Engineer: How does a small protein grip a site where an alanine-rich helix offers little to hold and the nearby loops carry charges of both signs? The target is an ASCH domain-containing protein from Hymenobacter, and the binder is a 69-residue minibinder.

Target sequence: MDSISFNPAMLAAVLAGRKTVTRRRLAPTLQLRQDPGRYGLRALTAAGALFADRHAPDDLLPPVPCPFGPAGTVLHVQEAPDCRLRVVSIQLEQVRGITEAQARQEGLGFRLQQGSEQWGGVEPAARAADGFRWYDSAVRAFQGLFDSIYPDAWARNEWVWVVEFARVP

Starting binder: MNVKLDELSPEELEEFLKAVRKMFAKSKKAYLRRMGIAVAISLRYAYERGDKEGWDGLIKLVEKLAKKL

Analyst: In general, it has to fit the nonpolar surface closely without burying unpaired charges. The structures and binding outcomes here are all predictions, with no measurements behind them. The starting binder has no reliable placement on the target.

Engineer: Give a verdict on Ala30Pro with Ser42Asp: tighter, looser or the same binding?

Analyst: Much tighter, by prediction, and this variant becomes the running best. Both positions lie in the binder's second helix. Asp42 rests against the target's Ala12 and Ala16, hydrogen-bonds to its Ala13 backbone and forms a salt bridge with its Arg18. Pro30 makes no lasting contact. The charge pair plausibly fixes the binder's position, though neither replacement is tested alone.

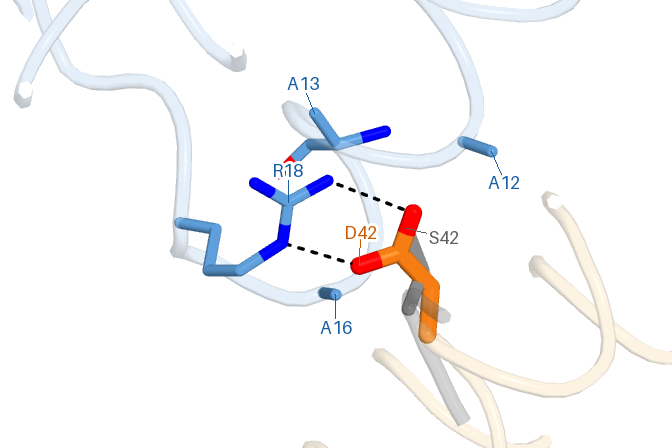
Ser42Asp, with the old side chain in gray, the new one in orange, and target Ala12, Ala13, Ala16 and Arg18 in blue. In every panel, a dashed line is a polar contact in that particular model; the description keeps to bonds found in a majority of the models.

Engineer: Would the binder bind better or worse after Leu58Val and Leu61Glu?

Analyst: Far worse, the prediction says. In the running best, these third-helix leucines cover the target helix: Leu58 meets its Ala12, Leu15 and Ala16, and Leu61 its Leu11, Ala12 and Leu15. The variant has no dependable bound structure. Valine shortens the reach and glutamate brings charge to a nonpolar patch, so either could hurt.

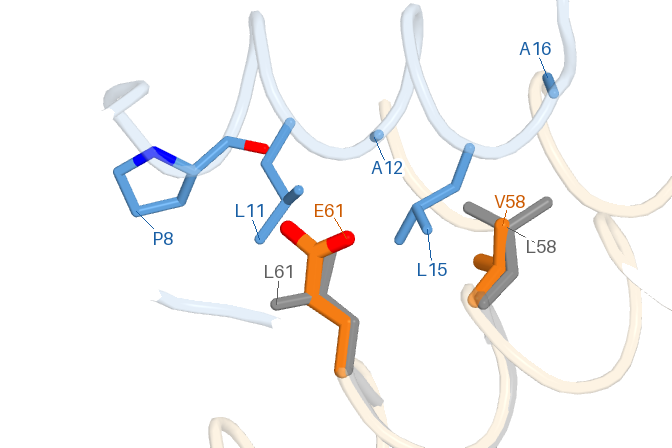
Leu58Val and Leu61Glu, overlaid on the earlier pose beside target Leu11, Ala12, Leu15 and Ala16.

Engineer: Do Tyr45Arg and Leu61Tyr improve recognition of the target?

Analyst: No, predicted recognition worsens sharply, and the placement becomes uncertain. Binder Tyr45 lies against target Ala16 and Arg18, where an arginine might be repelled. Tyrosine at binder position 61 may be too bulky for the leucine's space.

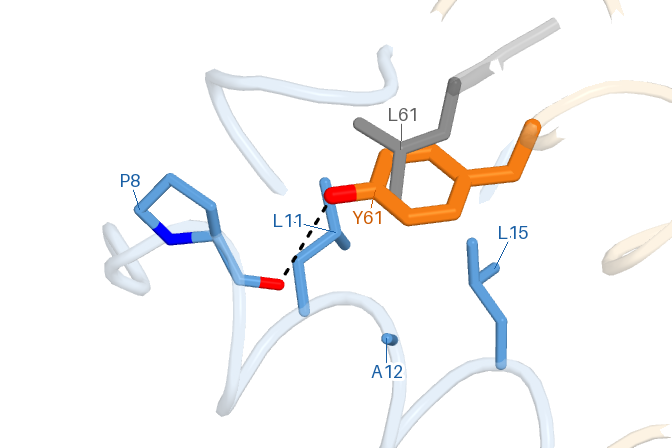
Leu61Tyr beside target Pro8, Leu11, Ala12 and Leu15.

Engineer: Should the variant with Met35Val and Leu61Ala bind worse than the running best?

Analyst: Yes, it is expected to be far worse, with no clear binding mode. Binder Met35 covers target Pro8 and Ala9, next to the patch under binder Leu61. Shortening both side chains probably leaves that helix poorly covered.

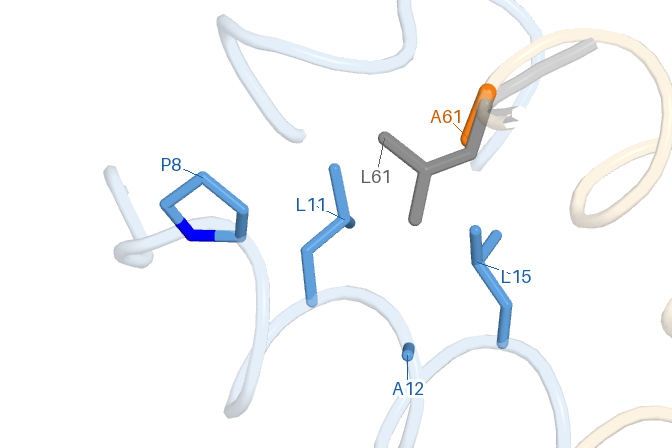
Leu61Ala, overlaid on the earlier pose near target Pro8, Leu11, Ala12 and Leu15.

Engineer: Tighter, looser or the same with Asp42Val and Lys64Asn?

Analyst: Much looser, as modelled, and without a trustworthy structure. Valine cannot keep the salt bridge to target Arg18. Binder Lys64 hydrogen-bonds to the backbone of target Glu79, which the shorter asparagine may not reach.

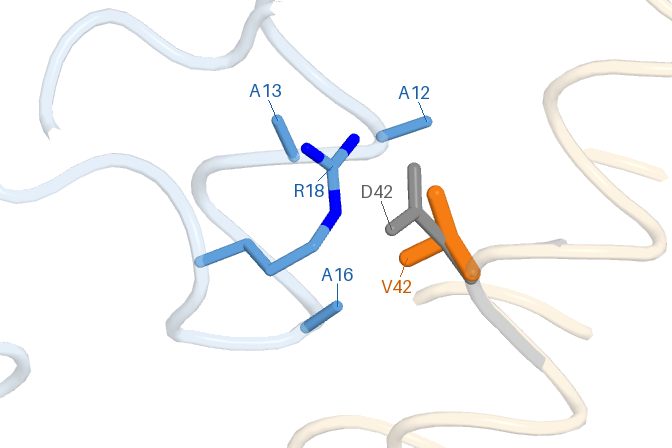
Asp42Val, overlaid on the earlier pose by target Ala12, Ala13, Ala16 and Arg18.

Engineer: Is binding better or worse after Tyr31Leu and Gly57Val?

Analyst: Far worse, by prediction, with no settled placement. Binder Tyr31 sits against target Pro8, while binder Gly57 just grazes target Leu15. Aromatic rings pack well on proline, so losing this one may matter, but the valine's effect cannot be separated out.

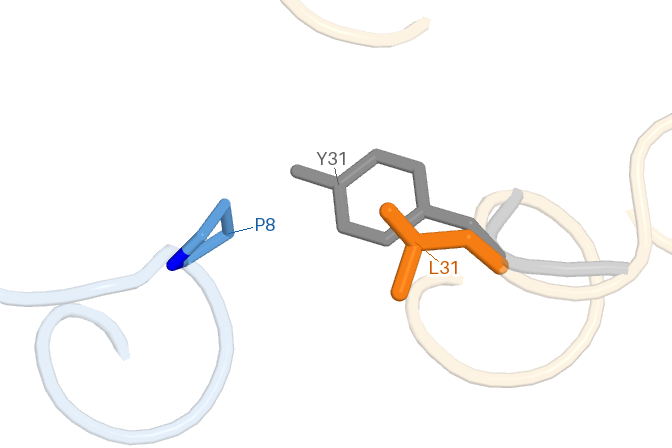
Tyr31Leu, overlaid on the earlier pose next to target Pro8.

Engineer: Does Met35Gly with Asp42Phe confer improved recognition?

Analyst: No, computed recognition falls steeply, and the complex is poorly defined. Glycine removes the side chain covering target Pro8 and Ala9. Phenylalanine puts a large neutral ring where a small acid pairs with target Arg18. Both are plausible costs.

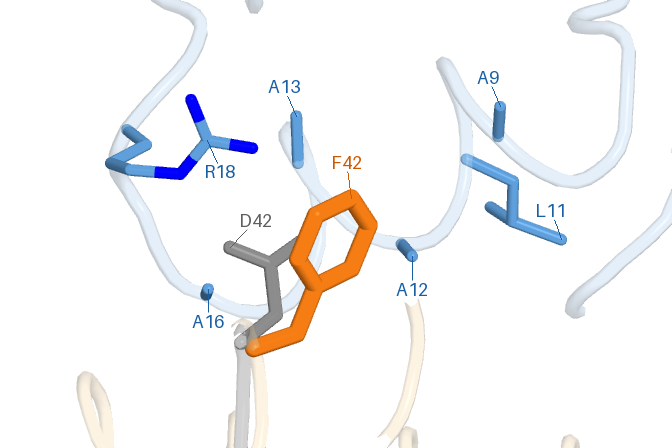
Asp42Phe, overlaid on the earlier pose among target Ala12, Ala13, Ala16 and Arg18.

Engineer: Should Arg34Gly with Leu65Glu bind worse than the running best?

Analyst: Yes, it is predicted to be worse. Binder Arg34 lies along target Pro124, Gly131 and Phe132, whereas glycine only brushes Phe132. Binder Glu65 reaches target Pro8, where the leucine has no stable contact, and binder Asp42 adds packing on target Ala13. Those gains apparently do not offset the lost packing.

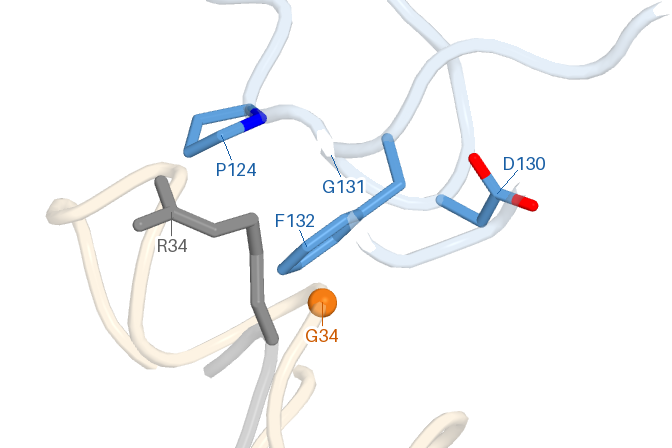
Arg34Gly beside target Pro124, Asp130, Gly131 and Phe132.

Engineer: What is the verdict on Asp42Ser with Leu65Asp?

Analyst: Much looser in the prediction, with no reliable docking. Serine at binder position 42 gives up the charge facing target Arg18. Binder Leu65 has no regular contact to lose, which points toward the missing salt bridge, although the new aspartate could also destabilize the third helix.

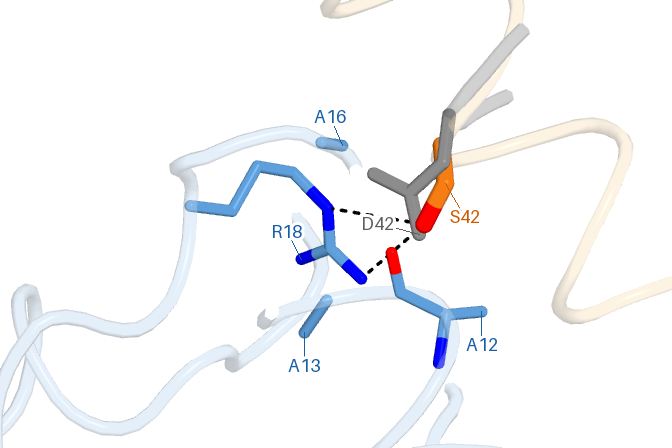
Asp42Ser beside target Ala12, Ala13, Ala16 and Arg18.

Engineer: Better or worse after Arg34Gly and Leu61Ala?

Analyst: Far worse, as computed, and no convincing complex forms. The pair trims side chains from two patches at once, one around target Phe132 and the other around target Leu15, probably leaving too little to hold on with.

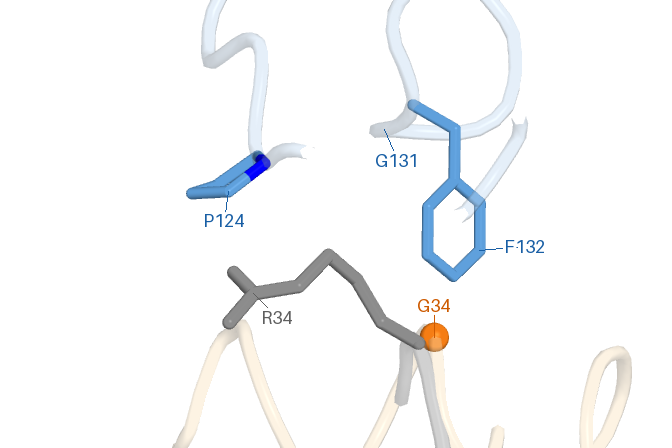
Arg34Gly, overlaid on the earlier pose near target Pro124, Gly131 and Phe132.

Engineer: Do Arg34Val and Leu61Val improve recognition?

Analyst: No, predicted recognition is much poorer, and the binder's position is unresolved. The same two patches are affected. Valine is nonpolar, but it is short and branches next to the backbone, so it may both lack reach and weaken the helices.

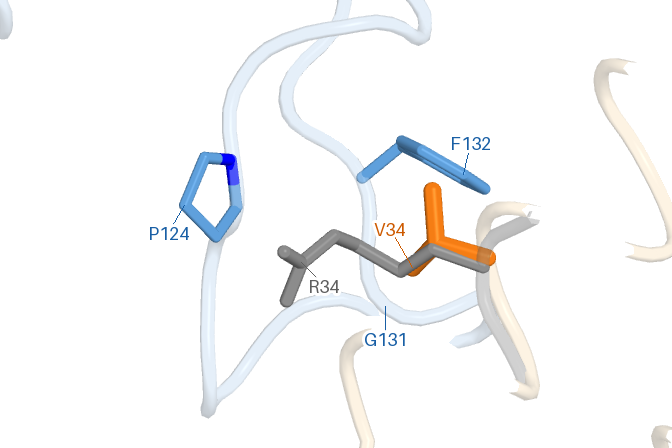
Arg34Val, overlaid on the earlier pose near target Pro124, Gly131 and Phe132.

Engineer: Should the variant with Arg34Gly and Ala38Ile bind worse than the running best?

Analyst: No, it is expected to bind better, and both replacements carry forward. Binder Gly34 only skims target Asp130 and Phe132. One helical turn along, Ile38 packs against target Ala9 and Phe132, where alanine makes no consistent contact. Binder Tyr31 also gains packing on target Phe132 and a hydrogen bond to the target's Ala9 backbone. Isoleucine may make up for the arginine's packing, perhaps using room that glycine leaves.

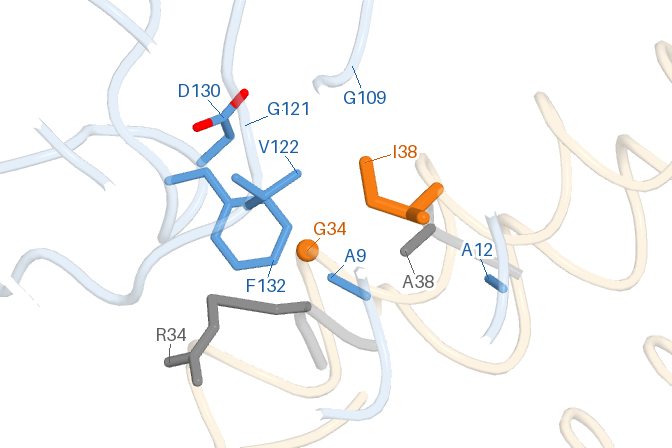
Arg34Gly and Ala38Ile among target Ala9, Val122, Asp130 and Phe132.

Engineer: Give a verdict on Val39Leu with Leu65Glu.

Analyst: Tighter, by prediction, making this the running best. Binder Leu39 lightly touches target Ala12, while valine has no steady partner. Binder position 65 now meets target Pro8 as either leucine or glutamate. Elsewhere, binder Pro30 gains target Ala126 and Gly131, and binder Ile38 trades target Ala9 for Val122. The replaced residues' own contacts explain little, so a small shift in seating may be responsible.

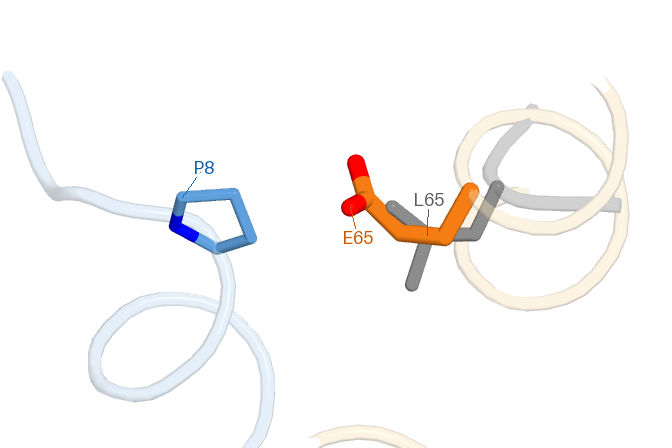
Leu65Glu next to target Pro8.

Engineer: Would it bind better or worse after Tyr45Ile and Gly57Trp?

Analyst: Neither; predicted binding is similar, so the running best stays. Binder Ile45 keeps target Arg18 but loses Ala16, while binder Trp57 spreads over target Leu15, Asp82, Cys83 and Arg167. Binder Ile41 gains target Arg18, and binder Arg49 hydrogen-bonds to the target's Ala16 backbone. However, binder Lys60 loses its salt bridge to target Asp82, and binder Leu61 loses target Leu15. Gains and losses seem to cancel.

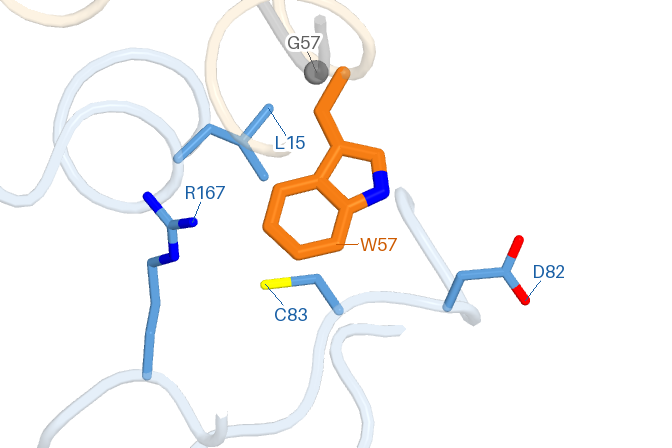
Gly57Trp beside target Leu15, Asp82, Cys83 and Arg167.

Engineer: Does Gly34Leu with Asp42Tyr confer improved recognition?

Analyst: No, modelled recognition worsens greatly, leaving no credible placement. Tyrosine forfeits the salt bridge with target Arg18 and may crowd the target's Ala12 and Ala16. Leucine adds bulk where binder Gly34 sits close to target Asp130, Gly131 and Phe132, which could also interfere.

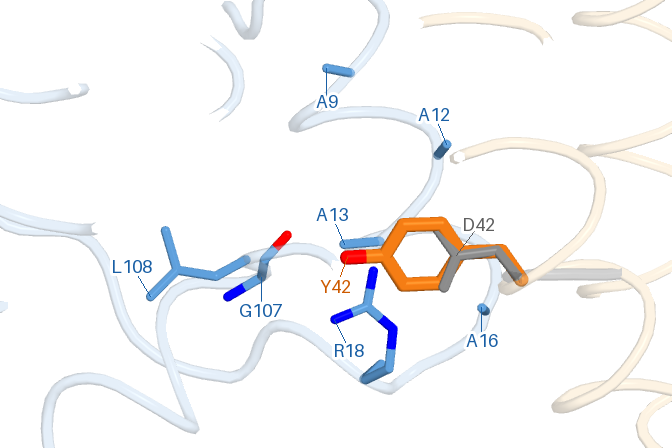
Asp42Tyr, overlaid on the earlier pose among target Ala12, Ala13, Ala16 and Arg18.

Engineer: Should Arg33Lys with Leu61Ile bind worse than the running best?

Analyst: Yes, far worse by prediction, conservative as both are. Binder Arg33 hydrogen-bonds to the backbone of target Ala128 and Ala129, while lysine holds no contact. Binder Ile61 keeps the leucine's partners, but binder Ile37 loses target Asp130 and binder Ile38 loses target Phe132. Arginine's several hydrogen-bond donors may secure that loop, though isoleucine's different shape could contribute to the loss.

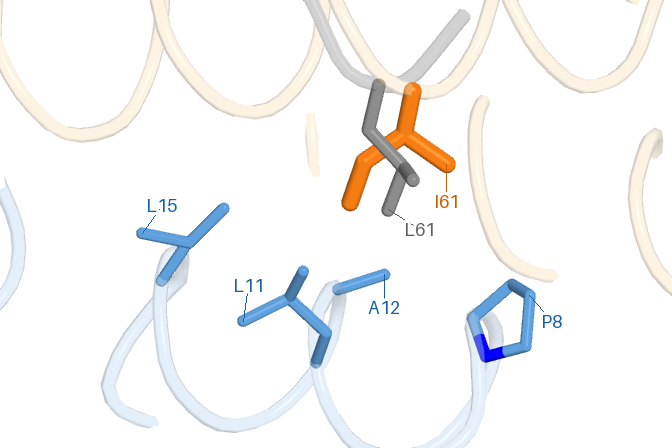
Leu61Ile beside target Pro8, Leu11, Ala12 and Leu15.

Engineer: Which design ranks best overall?

Analyst: The one carrying Ala30Pro, Arg34Gly, Ala38Ile, Val39Leu, Ser42Asp and Leu65Glu. It ranks far above the start, with a confidently predicted interface.

Its sequence: MNVKLDELSPEELEEFLKAVRKMFAKSKKPYLRGMGIILAIDLRYAYERGDKEGWDGLIKLVEKEAKKL

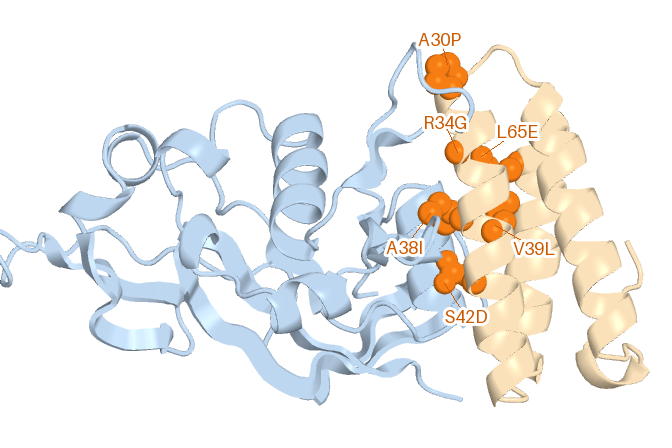
The whole final complex, with the target in pale blue, the binder in pale orange and side chains that differ from the start as orange spheres.

Engineer: What does this target want from a binder?

Analyst: The predictions favor nonpolar cover for the target helix from Pro8 to Ala16, supplied by binder Met35, Leu58 and Leu61. Beside it they favor a small acid, binder Asp42, paired with target Arg18 and flanked by binder Tyr45. On the patch around target Phe132, they favor an aromatic ring at binder position 31 and isoleucine at 38 together with glycine at 34. Binder Pro30, Arg33 and Ile37 hold the adjoining target loop, the arginine through backbone hydrogen bonds. Binder Asp51 and Lys60 add salt bridges to target Arg167 and Asp82, respectively.

They disfavor every variant that replaces binder Asp42 or Leu61, as well as trimming side chains without restoring the packing nearby. Added bulk that displaces existing contacts brings no predicted gain. Because the replacements all come in pairs, each single-position preference remains an inference.